Designing a nanobody against Sterolibacterium SdhE

The target was the FAD assembly factor SdhE from Sterolibacterium: MNMNPPVLSPGRLRWHSRRALLELDLVLERFWQRQEQDGKPLDDEQAQILGELLQLEDHDLWDMLCGRQAVADPRWQALVATLAKV

The starting nanobody, numbered sequentially along its chain, was: QVQLVESGGGLVQAGDSLRLACAASGITDSINIMGWFRQAPGKEREYIARIYRPGGLAYYADSVKGRYTISRDNAKNTAYLQMNSLKPEDTANYYCAAKESPRGRGSAEYYDYWGQGTQVTVSS

Predicted starting complex, target first:
Amino acid sequence: MNMNPPVLSPGRLRWHSRRALLELDLVLERFWQRQEQDGKPLDDEQAQILGELLQLEDHDLWDMLCGRQAVADPRWQALVATLAKV
Amino acid sequence: QVQLVESGGGLVQAGDSLRLACAASGITDSINIMGWFRQAPGKEREYIARIYRPGGLAYYADSVKGRYTISRDNAKNTAYLQMNSLKPEDTANYYCAAKESPRGRGSAEYYDYWGQGTQVTVSS
């Protein structure tokens, strides 16, 4: 990928996880609560992928999480599956 | 601090194709999404399509799915709307718009920057 976007800090990722679509906001909040309980930080690949997912508008991201749309990028599959289970 | 300039509108006949361009200038690194809207006389502004900067992922309104293709040249900060199989119902003023944040909805009120529009007229 020639974009080479920076990996966002956990604080920045959590800030971008706030969403207007309630169902999505709740899923992302539960994800972050589990991250806090687990105590393990996201690795660089997970942080990069989460940052990419958070660039999607609410309904585009939600449709992937709830299964209405296919996962748009194979690299996203594992994290989308994790978010779908929270 | 971002300016959008549409081009490529005109008068065409039903069945024709037309390609619109939207050139962005200014502080364009902050733009996440570029999109197209249209407004026909006497109607509300209608969302058409949008494209994300990072991977070029594109979404379309049902009314144009299969006929329109949005694309983007990130080096030129330009979005394109290829419109095929045009119908008289596609007659409208077409607006380019750009959005910095993915938060909120895809409706017009969430877009930060707007062009002045380019007219597309499709005669039968």

Every structure and outcome below came from computational prediction, and none was confirmed by experiment.

1. L57->N was likely detrimental to binding, relative to the starting design. The mutation replaced a hydrophobic side chain in the binder's CDR2 with a polar amide of similar size. That may have cost some nonpolar contact, but neither version could be placed reliably on the target, so the cause remained open. L57 stayed.

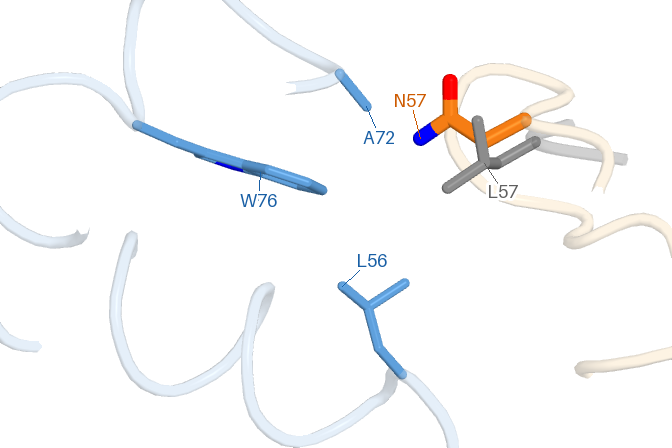
The L57->N site near target L56, A72 and W76, with the old side chain in gray, the new one in orange and target residues in blue. In every panel, a dashed line is a polar contact in that particular model; the text follows the consensus of the predictions, so the two can differ.

2. My guess from the predictions was that R105->K + G106->N left binding about unchanged. In CDR3, lysine preserved the positive charge, while asparagine added a small polar side chain in place of a flexible glycine. The binding geometry was uncertain both before and after, and the pair was not kept.

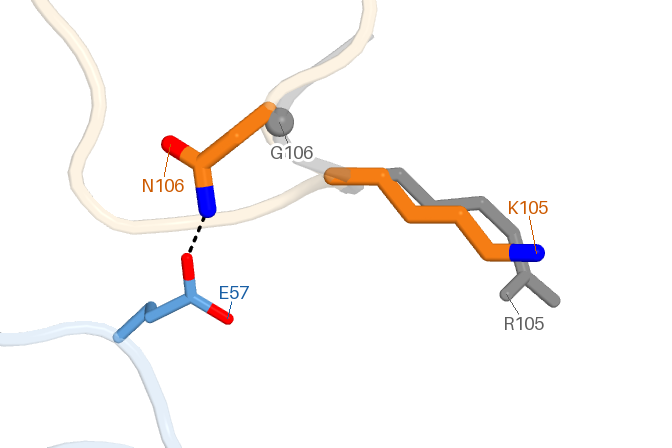
R105->K + G106->N near target E57, with the old binder laid onto the new pose.

3. For the Y52->R variant, the modelled interface bound worse. This CDR2 position traded an aromatic ring for a long, flexible, positively charged side chain. With no dependable model of either complex, I could not tie the loss to any particular contact.

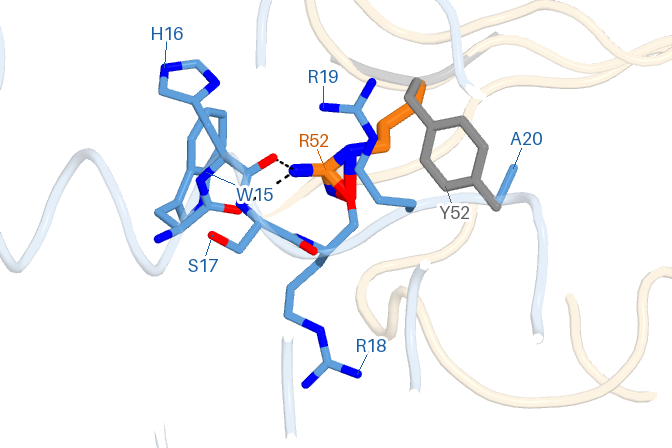
Y52->R beside target residues W15 through A20, with the old binder laid onto the new pose.

4. Judged against the starting design, Y52->F conferred diminished predicted binding. Phenylalanine retained the ring and lacked only the hydroxyl. The placement was still unresolved, but since both replacements at this position did worse, the binder plausibly needed tyrosine's combination of a flat ring and a hydrogen-bonding tip. Y52 stayed.

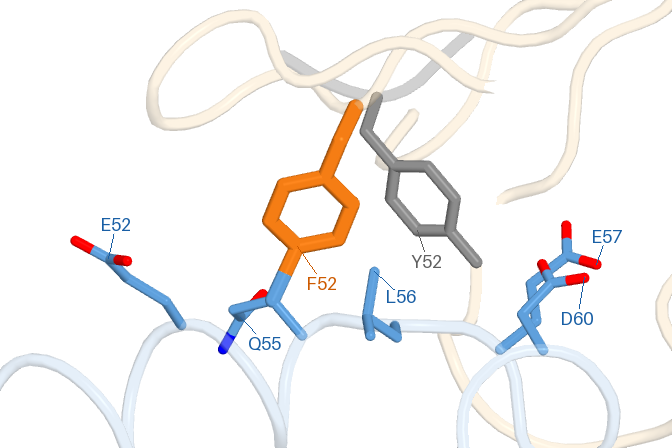
Y52->F with target E52, Q55, L56, E57 and D60.

5. The calculations indicated that I33->A + P102->G disfavored complex formation. One mutation trimmed a hydrophobic side chain in CDR1, and the other removed a backbone constraint in CDR3. Either could have hurt, and there were no trustworthy contacts to tell them apart. Both were dropped.

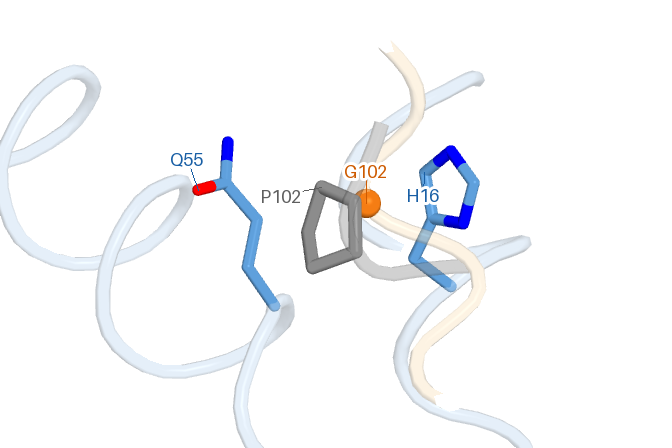
P102->G near target H16 and Q55, with the old binder laid onto the new pose.

6. P102->R was likely beneficial for binding, relative to the starting design. The nanobody now had a credible position on the target, with R102 of CDR3 lying against target Q55 and E57. Arginine's long side chain could cover polar surface, and its charge suited the neighborhood of a glutamate, although no salt bridge appeared. Releasing the proline may also have let the loop settle differently. This became the best design so far.

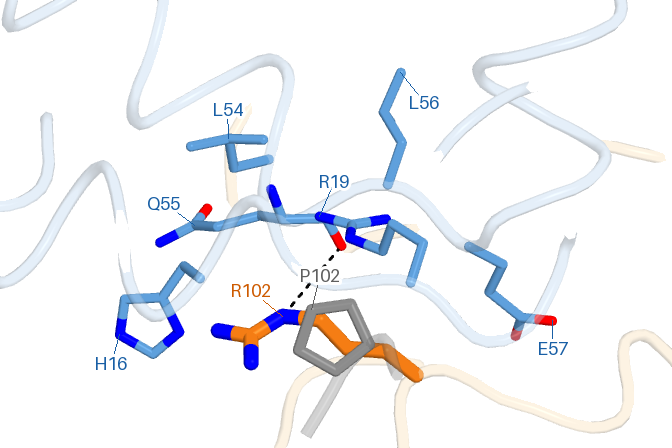
P102->R with target H16, R19, L54, Q55, L56 and E57.

7. My guess, going by the models, was that G55->W + G104->Y strengthened binding. In CDR2, G55 had only grazed target M1, whereas W55 rested against target E52, Q55, L56 and W76. A broad indole ring suited the leucine and tryptophan there and could also cover the nonpolar stems of the polar residues. In CDR3, Y104 made no consistent contact and lost the backbone hydrogen bond that G104 had made to target E57. As the nanobody repositioned, its R105 left target E57 and H59 and came against target R18, which has the same charge. The tryptophan looked like the source of the gain, though this step did not isolate it. Both mutations were carried forward.

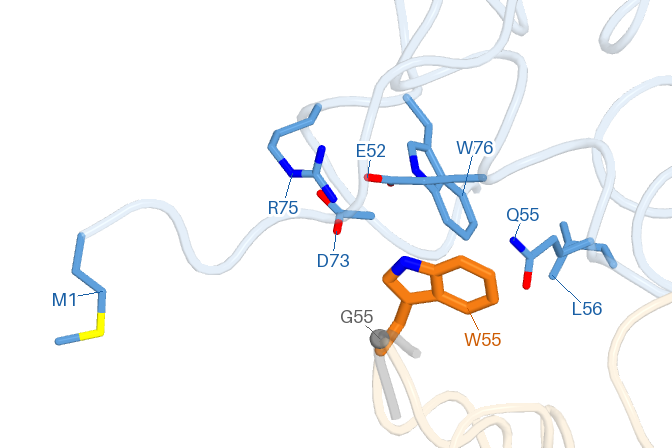
G55->W with target M1, E52, Q55, L56, D73, R75 and W76.

8. For the W55->G + S101->F variant, the interface was predicted to bind worse. Glycine gave up the tryptophan's packing and only skimmed target A72, D73 and W76. In CDR3, F101 reached target H16, L54 and Q55, where serine had merely brushed Q55. The binder also moved, bringing its P54 against target E52 and Q55 and its L57 against target L56, and taking its R105 away from target R18. These apparent gains probably failed to make up for the missing indole, although the phenylalanine could have been a liability too.

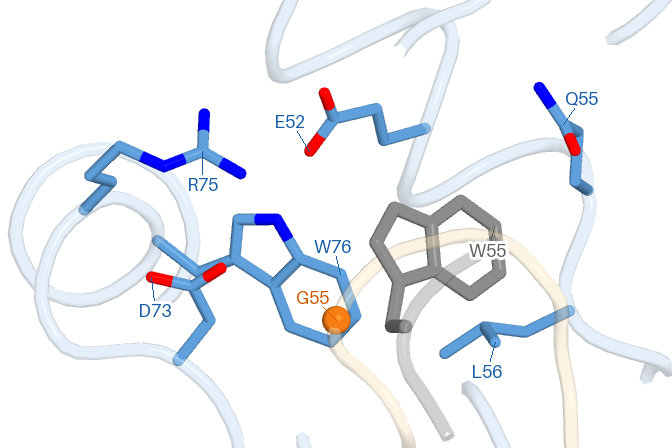
W55->G with target E52, Q55, L56, D73, R75 and W76.

9. Judged against the best design so far, R50->Y + L57->F conferred greatly diminished predicted binding. Both positions were in CDR2, where R50 had formed a salt bridge with target D60 and L57 had sat against target A72. The variant no longer had a reliable placement at all. Tyrosine could not replace the charge pairing with aspartate, and phenylalanine may have been too bulky for the leucine's place, but their shares of the damage could not be separated.

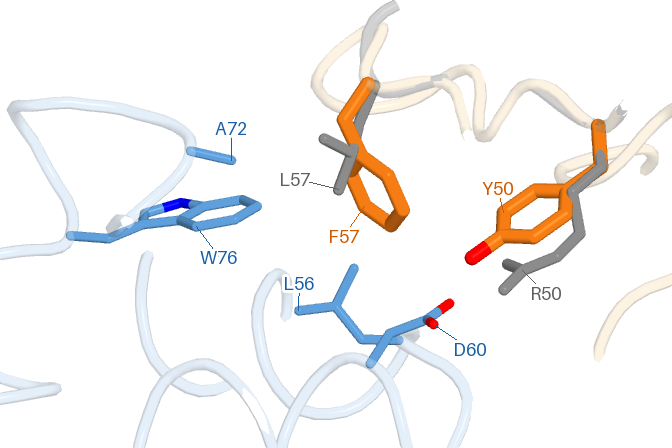
R50->Y + L57->F near target L56, D60, A72 and W76, with the variant laid onto the earlier design's pose.

10. The calculations indicated that Y59->H + R103->Q disfavored complex formation. The binder's Y59 in CDR2 had leaned on target D60, and the smaller histidine hardly reached it. In CDR3, R103 had only brushed target W15, while Q103 made a backbone hydrogen bond to target H16. The nanobody shifted so that its L57 met target D60 and Q69, but its N32 lost a hydrogen bond to the backbone of target Q55. Removing a positive charge near a largely acidic site may have mattered, though the mixed contact changes gave no clear explanation.

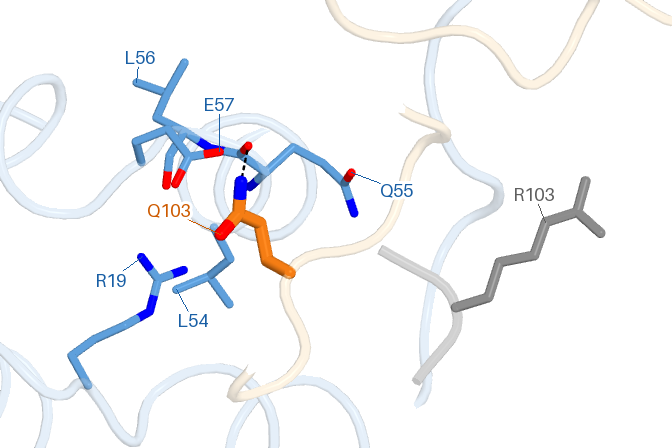
R103->Q with target R19, L54, Q55, L56 and E57, with the old binder laid onto the new pose.

11. N32->Y + I33->R was likely highly detrimental to binding, relative to the best design so far. In CDR1, N32 had hydrogen-bonded to the backbone of target Q55, and I33 had lain against target E57. After the change, the model could not settle on a binding mode. An arginine near a glutamate might have looked attractive, but two much longer side chains probably overcrowded a close-fitting part of the interface. Neither was tested alone.

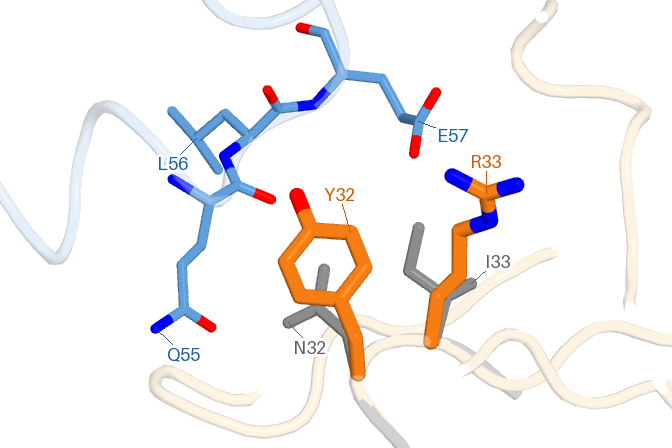
N32->Y + I33->R near target Q55, L56 and E57, with the variant laid onto the earlier design's pose.

12. My guess from the calculations was that L57->F + S101->L weakened binding a great deal. The binder's F57 kept the contact with target A72 and added target W76, and its L101 sat more fully against target Q55 than serine had. The contacts therefore did not explain the loss. F57 had now appeared in two severe losses, which cast suspicion on a rigid ring there, though it had a partner mutation each time.

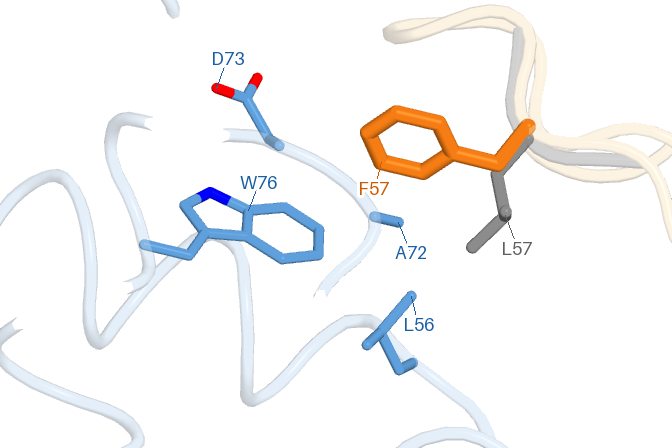
L57->F with target L56, A72, D73 and W76.

13. For the W55->G + R102->P variant, the modelled interface bound far worse. These reversions left Y104 as the only difference from the start. Binder position 55 again lost its hold on target E52, Q55, L56 and W76, and the nanobody moved much as in step 8. P102 lay against target Q55, whereas R102 had by this stage only grazed target L54. The result suggested that Y104 could not sustain the earlier gains by itself, and that any benefit of R102 might involve loop shape or charge more than direct packing.

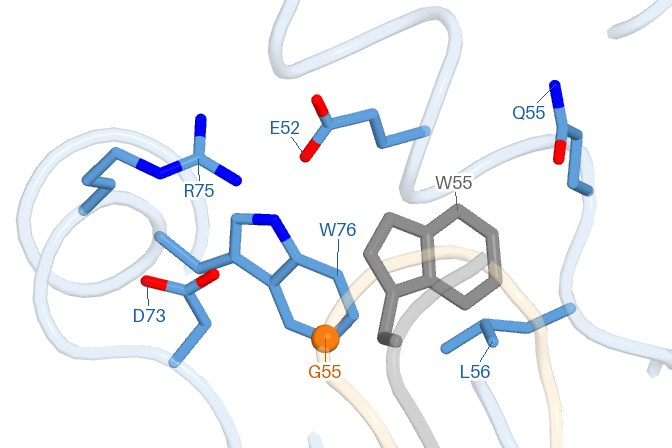
W55->G with target E52, Q55, L56, D73, R75 and W76.

14. Judged against the best design so far, Y59->S + S101->P conferred improved predicted binding. S59 gave up the tyrosine's contact with target D60, while P101 settled against target Q55. In the adjusted pose, binder L57 gained target L56 and Q69, and binder N32 hydrogen-bonded to target Q55 itself in place of its backbone. Binder R105 also moved clear of the like-charged target R18. Proline may have stiffened CDR3 in a useful shape, and the small serine may have let CDR2 seat differently. Contact with target Q55 was probably not the whole story, since F101 and L101 had also made it in losing variants. Both mutations were carried forward.

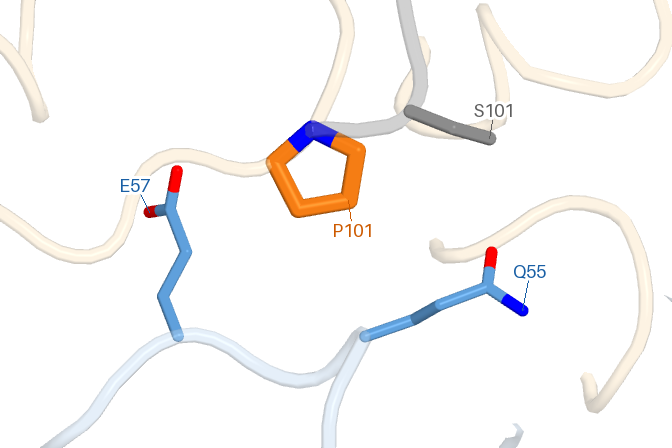
S101->P with target Q55 and E57, with the old binder laid onto the new pose.

15. The calculations indicated that P54->Y strongly disfavored complex formation. P54 in CDR2 had rested on target M3, and tyrosine extended that contact to target N4 and P5. However, the binder was displaced, so that its W55 lost a hydrogen bond to target E52 and its L57 lost target L56 and Q69. New contacts from binder W55 to target P5 and from binder N32 to the backbone of target Q55 did not compensate. The compact, rigid proline probably held CDR2 in a shape that served its neighbors.

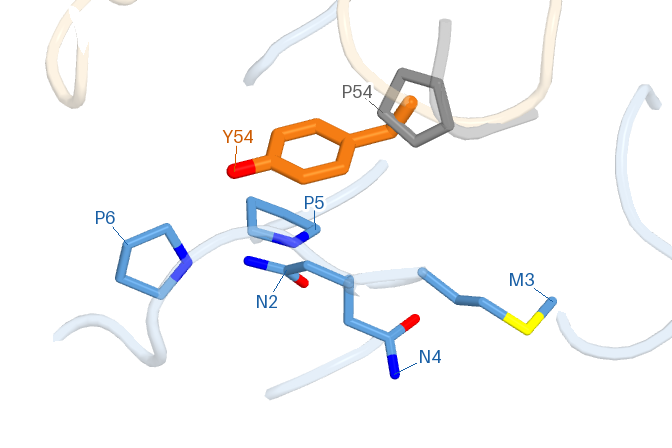
P54->Y with target N2, M3, N4, P5 and P6.

16. P54->Y + W55->G was likely very detrimental to binding, relative to the best design so far. Y54 hydrogen-bonded to the backbone of target M3 and spread over target N4, P5, E52 and Q55, taking over part of the tryptophan's surface. G55, though, had only faint contact with target A72, D73 and W76. Binder L57 lost target L56, and binder R102 lost a backbone hydrogen bond to target E57. Making room next door did not rescue the tyrosine, and P54 and W55 both stayed.

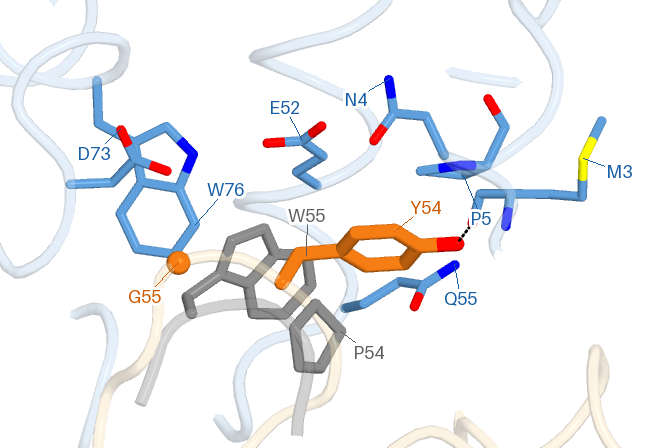
P54->Y + W55->G with target M3, N4, P5, E52, Q55, D73 and W76.

17. My guess from the models was that N32->H + Y110->D strengthened binding. In CDR1, N32 had hydrogen-bonded to target Q55. H32 instead lay against that residue and hydrogen-bonded to the backbone of target M3, while binder W55 gained a hydrogen bond to target N4. A small polar ring could both pack and bond, apparently linking the target's N-terminal segment to the main site. Position 110 in CDR3 had no lasting target contact as either residue, so histidine seemed the likelier contributor, although an indirect effect of the aspartate remained possible. Both were kept.

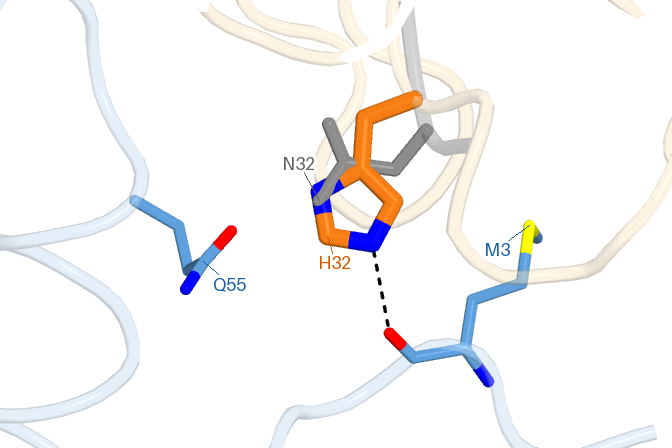
N32->H with target M3 and Q55.

The best design overall came from step 17 and carried N32->H + G55->W + Y59->S + S101->P + P102->R + G104->Y + Y110->D. It had a confidently modelled interface and was predicted to bind far better than the start. Its sequence was: QVQLVESGGGLVQAGDSLRLACAASGITDSIHIMGWFRQAPGKEREYIARIYRPWGLASYADSVKGRYTISRDNAKNTAYLQMNSLKPEDTANYYCAAKEPRRYRGSAEDYDYWGQGTQVTVSS

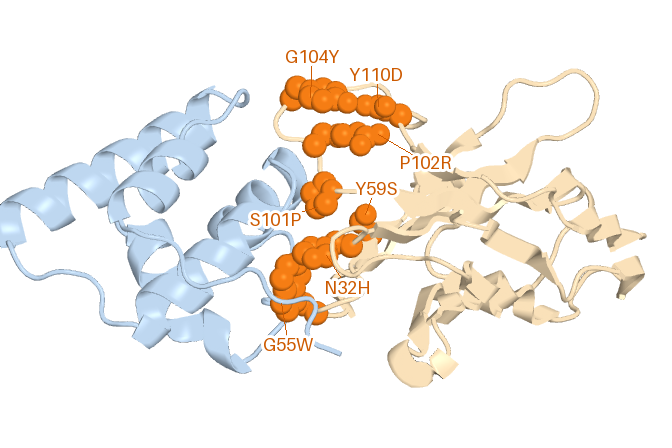
The whole final complex, with the target in pale blue, the binder in pale orange and the side chains that differ from the start as orange spheres.

The predictions favored a binder that met the target's acidic E57 and D60 with positive charge and hydrogen bonds. Binder R50 formed salt bridges with both, and binder K99 paired with target E57. Binder Y52 hydrogen-bonded to target D60 and the backbone of target E57, consistent with a need for its hydroxyl, while binder I33 and R102 also lay against that glutamate. At the edge, binder R103 and R105 hydrogen-bonded to target H16 and H59, respectively.

Next to this charged patch, the models favored a large aromatic at binder position 55 to cover target E52, Q55, L56 and W76, and a leucine at binder position 57 against target L56, D60, Q69 and A72. Compact rings suited the remaining surface, with binder H32 and P101 on target Q55, and binder P54 on target M3 alongside binder D29, R53 and framework N74.

The clearest things to avoid in the binder, each tested alone, were tyrosine at 54, asparagine at 57, and arginine or phenylalanine at 52. Paired mutations also argued against losing R50 or W55, placing phenylalanine at 57, putting large hydrophobic side chains at 101, or enlarging 32 and 33 together. Extra contact from a bulkier residue often accompanied weaker predicted binding, so the predictions favored added size only where the surrounding fit could accommodate it.